# Mutating a minibinder against SutR

The target is the HTH-type transcriptional regulator SutR from Comamonadaceae.

Target sequence: MNAFVEDFGVAVRQLREAHGWSQEQLAERSDLNRSYVGEVERGRVIPSIVTAHKLATALEINIVHLLSRCEQLGQSRLARRINLAAIAC

Starting binder: SLEGLTPEERVRAFEKELAYFERKLAGSEEYRPYLAFARSLLEFGKEAVARGDREEMKAFAKASVVVRQMLQRAVARVEAAAQ

Co-folded model of the target and the binder:
């Protein structure tokens, strides 16, 4: 299980959906393959900085905002897991 | 302060920090992708300096701040778990 890769994919998907775009539209805007965009969103590939930059530019945000969104998702996921572990005790 | 560093100095500083993070997180499957992403950022930074591309060097500087914070948190979690 790979939290960074999953969180990055969720961040990209959420931002794309906020624009109302299909994966194909995001792929065209980012100059990436549509299949690859799908793999990124599903958390099946480790993104490179070049990929992250292309996606951020296409989504009309800077790379700092995209990475910060990813970190926020990770922090929220960790907080929920800690609460579940405390309850299961 | 990183504000006073040249782009080449920023890349060199990040390389040293990444080596530290790689040692602290060695063998961690959970953090391997964070290290892989950081390594791609280092290579991008080296290429940006080689090209003399000011916009790319600014992009490197911005991204390196966030990636450093992510890795610092990862090390903190690993060290806390070892207690």
């Amino acid at each position: 299980m790979n939290a960074f890769v999953e969180d990055f994919g969720v961040a990209v998907r959420q931002l794309r959906e906020a624009h109302g775009w299909s994966q194909e539209q995001l792929a065209e805007r980012s100059d990436l393959n549509r299949s690859y965009v799908g793999e990124v969103e599903r958390g099946r590939v480790i993104p490179s900085i070049v990929t992250a930059h292309k996606l951020a530019t296409a989504l009309e945000i800077n790379i700092v905002h995209l990475l910060s969104r990813c970190e926020q998702l990770g922090q929220s996921r960790l907080a929920r897991r800690i609460n579940l572990a405390a309850i299961a005790c | 302060s990183l504000e006073g560093l040249t782009p080449e100095e920023r890349v060199r500083a990040f390389e040293k920090e990444l080596a530290y993070f790689e040692r602290k997180l060695a063998g961690s499957e959970e953090y391997r992708p964070y290290l892989a992403f950081a390594r791609s950022l280092l290579e991008f930074g080296k290429e940006a300096v080689a090209r003399g591309d000011r916009e790319e060097m600014k992009a490197f500087a911005k991204a390196s701040v966030v990636v450093r914070q992510m890795l610092q948190r990862a090390v903190a979690r690993v060290e806390a778990a070892a207690q």

All structures, and all verdicts on whether a mutation helped, harmed or left binding alone, were computed rather than measured.

## Helix 2 beside the target's I49

The first variant made S40Q in the starting binder, which served as the initial reference. S40 lay against the target's S48 and hydrogen-bonded to the backbone of its I49. The modelled interface deteriorated sharply, and the mutation was dropped. The variant could not be placed reliably on the target, perhaps because glutamine is too long for so close an approach to the backbone.

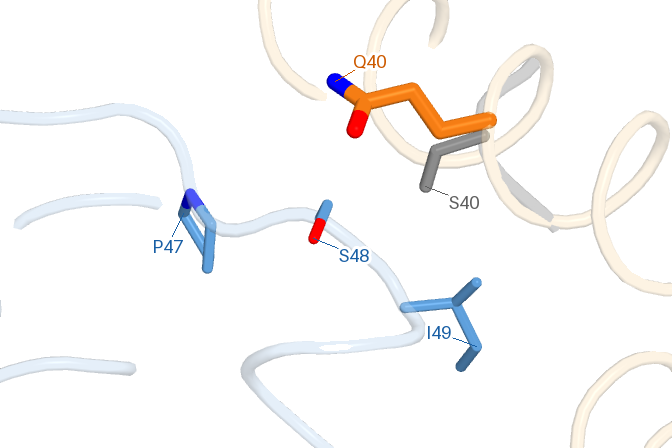
S40Q overlaid on the reference pose near P47, S48 and I49, with the old side chain gray, the new one orange and target residues blue. These views use one predicted model apiece and draw its polar contacts as dashes; only those that persist from model to model count as bonds in the text.

One turn along, F44I replaced a ring that rested on the target's I49. Predicted affinity fell steeply, so F44 stayed. Again no dependable binding arrangement emerged. Isoleucine is also hydrophobic, but its shorter, branched shape may lack the necessary reach.

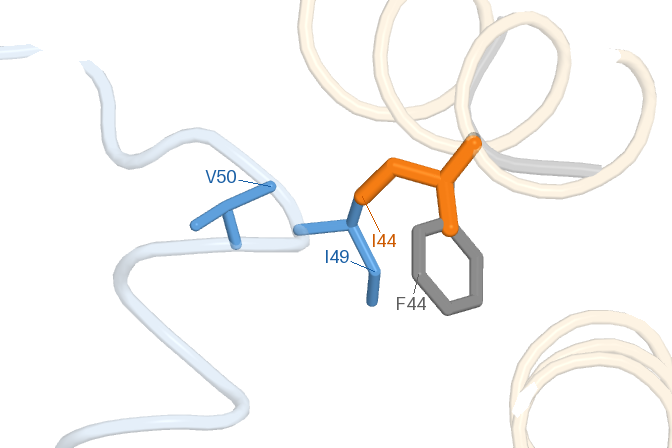
F44I overlaid on the reference pose, beside target I49 and V50.

## Helix 3 along the target's E71 and L78

Q69R changed a glutamine that had no lasting contact with the target. The modelled interface improved, and this variant became the reference. R69 lay against the target's E71 and formed a salt bridge with it, the likely source of the gain.

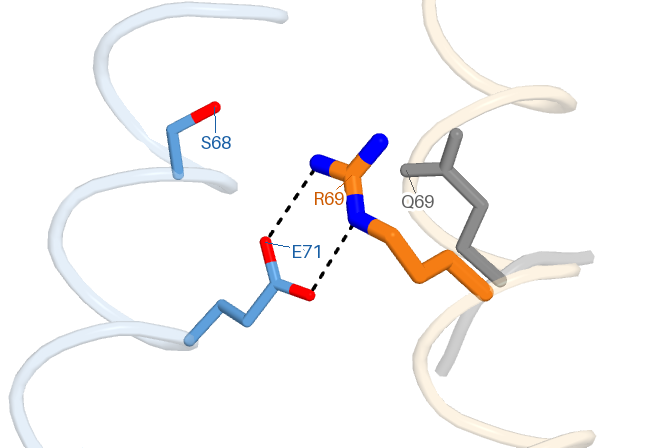
Q69R with target S68 and E71.

R69E then reversed the charge of that bridging arginine. This was expected to reduce affinity, and R69 was retained. The contact with the target's E71 disappeared, consistent with repulsion between acidic side chains.

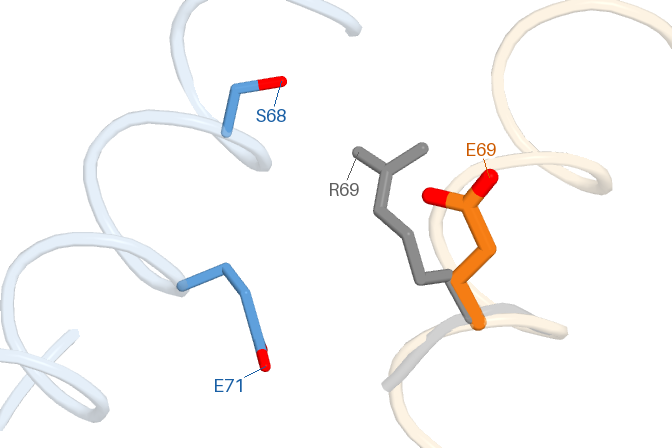
R69E with target S68 and E71.

Farther along helix 3, R77Y replaced an arginine that grazed the target's L78. The modelled interface deteriorated, leaving the reference unchanged. Yet the tyrosine met the target's L78 and R81 and hydrogen-bonded to the latter, so the contacts do not explain the loss.

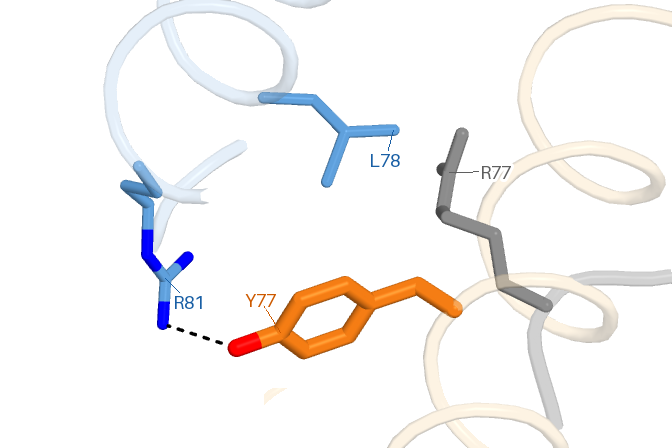
R77Y with target L78 and R81.

## Around the target's F4, I49 and V64

A36T+F37Q altered neighbours on helix 2. A36 only brushed the target's I46, whereas F37 nestled among its F4, P47, S48, I49, A52 and L67. The pair was expected to reduce affinity greatly and was discarded. No trustworthy complex was predicted. A polar amide in that largely hydrophobic pocket is the likelier cause, although neither mutation was tested alone.

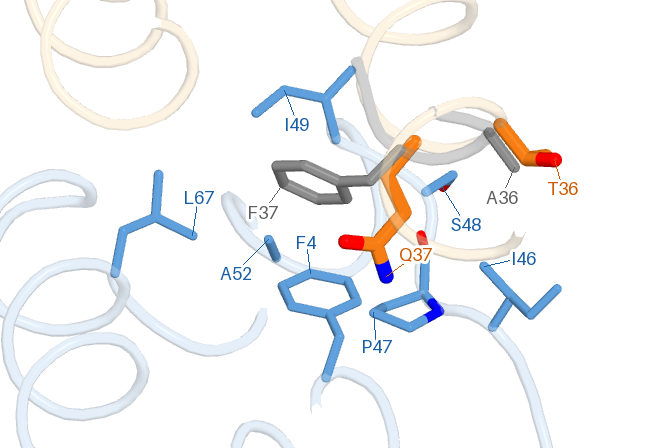
A36T+F37Q overlaid on the reference pose, among target F4, I46, P47, S48, I49, A52 and L67.

Y34F removed the hydroxyl from a helix 2 ring touching the target's F4. Predicted affinity rose, making this the new reference. F34 kept the same partner, which suggests that a wholly nonpolar side chain suits this spot better.

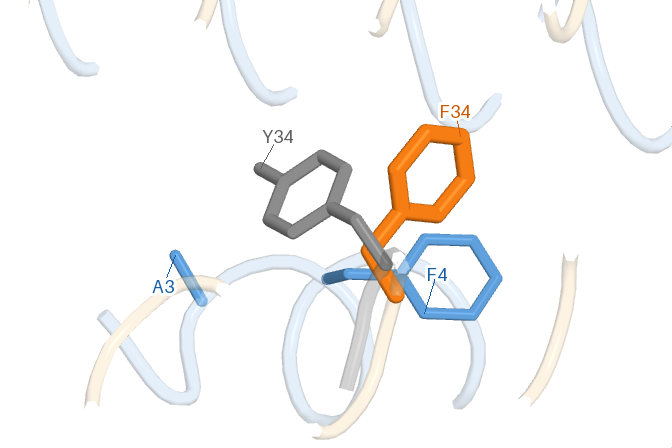
Y34F with target A3 and F4.

In L41E+R77W, the helix 2 leucine had contacted the target's I49, and the arginine its L78. The modelled interface deteriorated severely, and neither mutation was kept. Both new residues retained those partners. A charge against isoleucine was probably costly, but tryptophan may have contributed, given the earlier result with tyrosine at binder position 77.

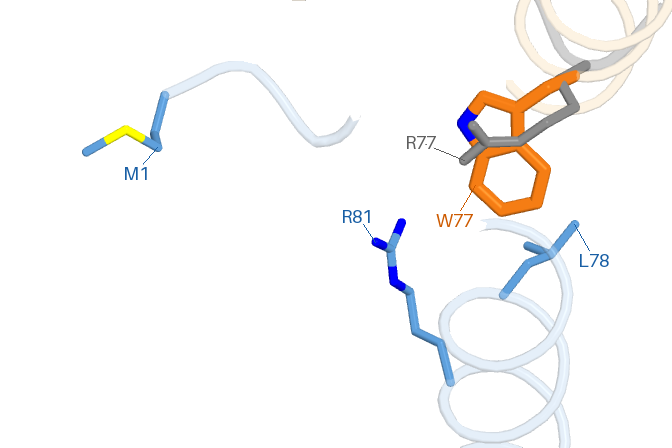
R77W with target M1, L78 and R81.

L41A+K62Q changed the same leucine beside the target's I49, along with a helix 3 lysine that skimmed its V64. Together they were expected to enhance affinity, and both entered the reference. A41 still reached I49 and Q62 settled against V64, while the binder's A63 and V66 gained contacts with the target's I63 and V64, respectively. Less bulk may have let the helices seat more closely, but the credit cannot be divided.

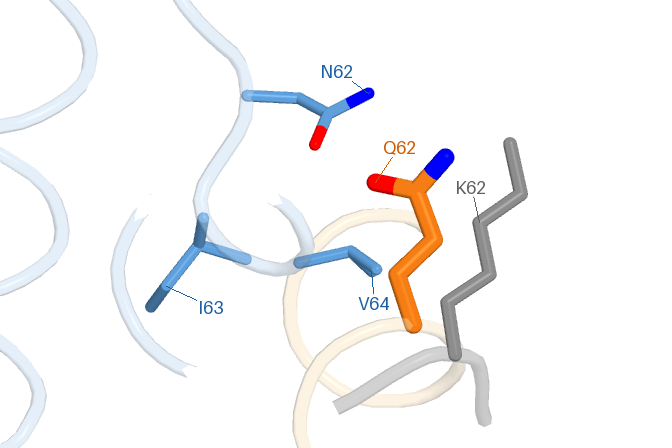
K62Q with target N62, I63 and V64.

E30I+S40A followed on helix 2. E30 had touched the target's M1 and N2, and S40 its S48 and the backbone of I49. Predicted affinity dropped far below that of the reference, which stood. I30 held only M1, and A40 made just a glancing contact with I49. Loss of the serine's hydrogen bond would fit both this result and S40Q, although E30I may also have mattered.

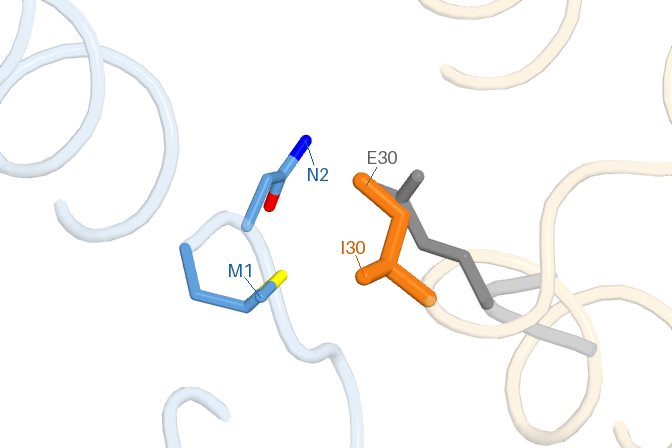
E30I with target M1 and N2.

A41L+R69Q restored starting residues in place of the alanine against the target's I49 and the arginine paired with its E71. The modelled interface became much worse, so A41 and R69 remained. L41 still met I49, but the salt bridge vanished, and the binder's M70 and R77 lost touch with the target's F4 and L78, respectively. These distant losses hint that the binder shifted.

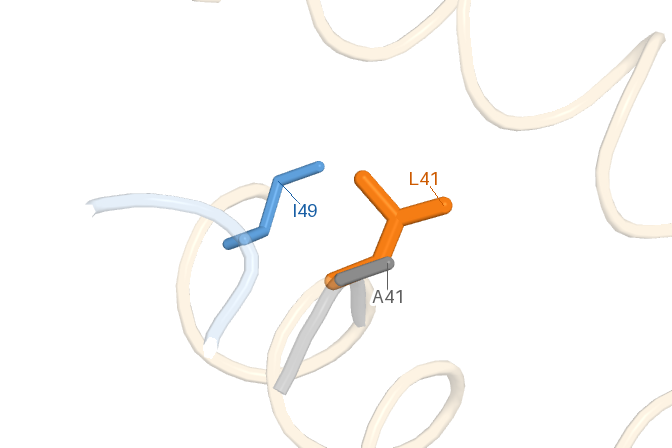
A41L with target I49.

F34L+K58R changed the ring resting on the target's F4 and a helix 3 lysine with no regular target partner. The modelled interface improved, and the pair was carried forward as the reference. L34 maintained the F4 contact, while R58 found no partner either. Binder position 34 apparently did not need an aromatic ring, though the contacts do not reveal which mutation helped.

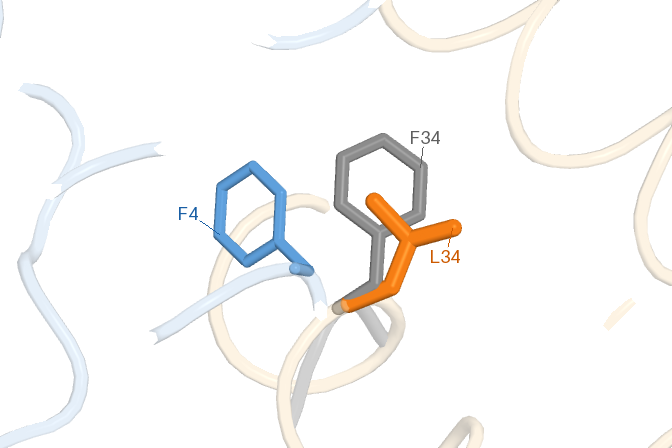
F34L with target F4.

## The rim and the central pocket

R32E reversed a charge on helix 2 at a position that did not engage the target. Predicted affinity was about the same, and the reference was kept. E32 also stayed out of contact. A hydrogen bond appeared between the binder's E55 and the target's H53, without evident benefit.

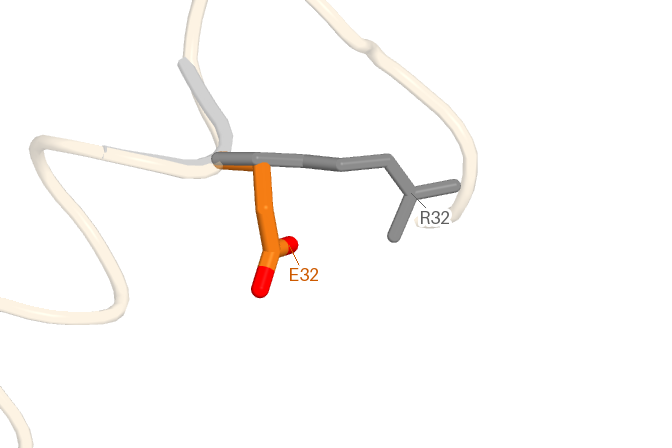
R32E, with no target residue near enough to show.

On helix 3, V67I+R73S replaced a valine lightly touching the target's L67 and an arginine that formed a salt bridge with its E71 and leaned on its Q75. The modelled interface held roughly level, and the pair was not adopted. The new isoleucine only brushed the target's I49 and L67, and S73 lost the arginine's contacts. That bridge may have been dispensable with R69 present, unless V67I compensated.

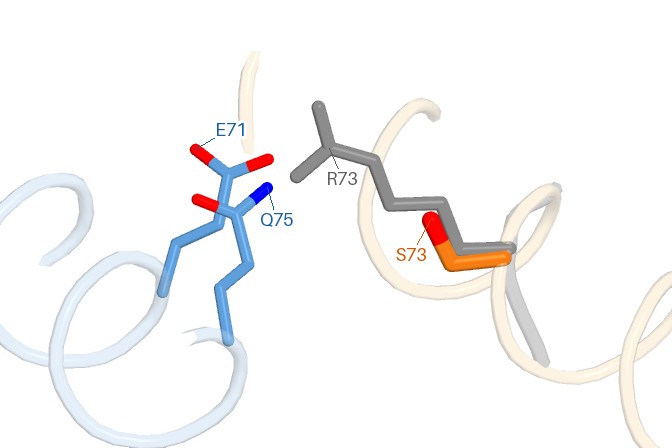
R73S with target E71 and Q75.

Y31E+Q62H altered a helix 2 tyrosine without persistent target contact and the glutamine against the target's V64. The combination was expected to reduce affinity and was set aside. H62 still met V64, but the binder's A63 parted from the target's I63. The rigid histidine ring may have fitted less well, or Y31E may have acted through the binder's own fold.

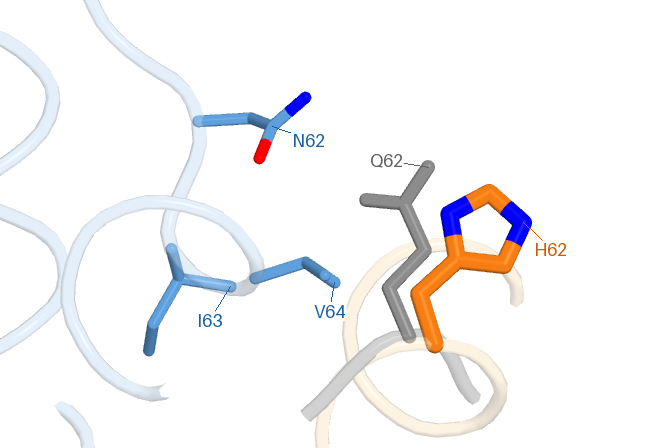
Q62H with target N62, I63 and V64.

F37L+R73T changed the ring filling the pocket around the target's F4 and I49, and the arginine at its E71 and Q75. Predicted affinity hardly moved, so the reference stayed. L37 kept only F4 and I49, and T73 had no lasting partner. Meanwhile, the binder's E29 and E30 gained backbone hydrogen bonds with the target's N2, and F44 reached the target's V50, possibly offsetting the losses. Unlike glutamine, leucine kept the pocket's occupant hydrophobic.

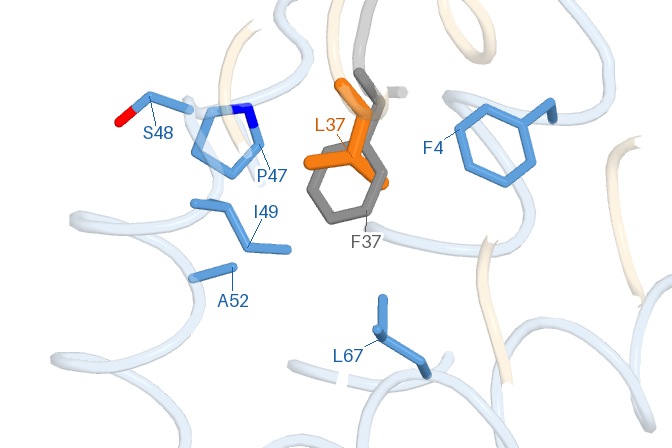
F37L among target F4, P47, S48, I49, A52 and L67.

## Binder loops beyond the contact surface

A26K placed a lysine at a loop position with no settled target contact. The modelled interface was essentially as good as before, and A26 was retained. K26 did not engage the target either. The binder's V66 lost contact with the target's V64, at no apparent cost.

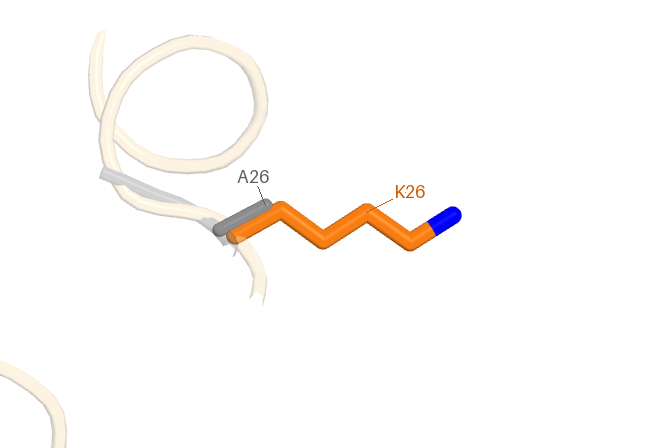
A26K, with no target residue close enough to draw.

L2S changed a residue near the binder's N terminus that also lay clear of the target. It was expected to leave affinity much the same and was not taken up. S2 likewise made no stable contact, probably being too remote to matter.

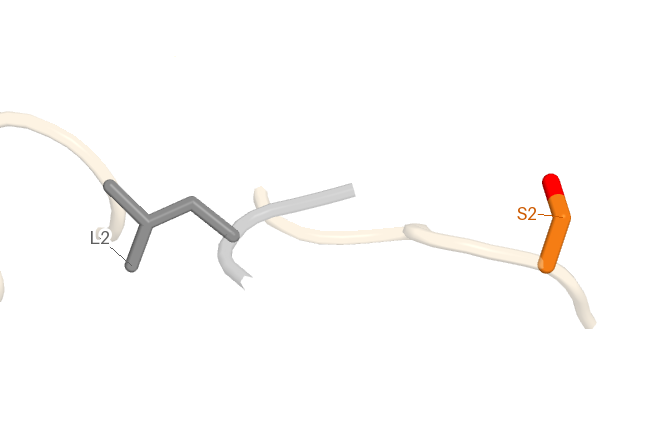
L2S, with the reference binder overlaid on the new pose and no target residue within drawing range.

## What SutR wants from a binder

The best design was the reference established by F34L+K58R. Relative to the start it carried Y34L+L41A+K58R+K62Q+Q69R, and its interface was confidently modelled and greatly improved.

Final binder: SLEGLTPEERVRAFEKELAYFERKLAGSEEYRPLLAFARSALEFGKEAVARGDREEMRAFAQASVVVRRMLQRAVARVEAAAQ

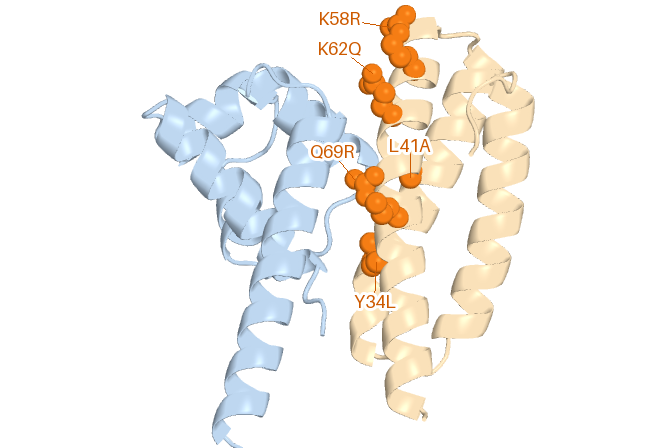
The final complex, with the target pale blue, the binder pale orange and side chains that differ from the start as orange spheres.

The predictions favor a mostly nonpolar face on binder helix 2. P33 covered the target's V5 and I46, L34 met its F4, and F37 filled the pocket between its F4 and I49. Leucine at binder position 37 was tolerated alongside R73T. Around the target's I49, the preferred arrangement was a serine at 40 to hydrogen-bond to the backbone, phenylalanine at 44 and, at least together with Q62, a small alanine at 41.

On binder helix 3, they favor neutral Q62 and nonpolar A63, V66 and M70 over the target's I63, V64, L67 and F4. Arginine at 69 was the useful partner for the target's E71, whereas the binder's R73 appeared replaceable.

The predictions argue against glutamine at binder position 40, isoleucine at 44, an acid at 69 and tyrosine at 77. Paired mutations also cast doubt on a polar residue at 37, alanine at 40, a charge at 41, histidine at 62 and tryptophan at 77. Single mutations away from the contact surface changed little, and extra contacts alone did not guarantee higher predicted affinity.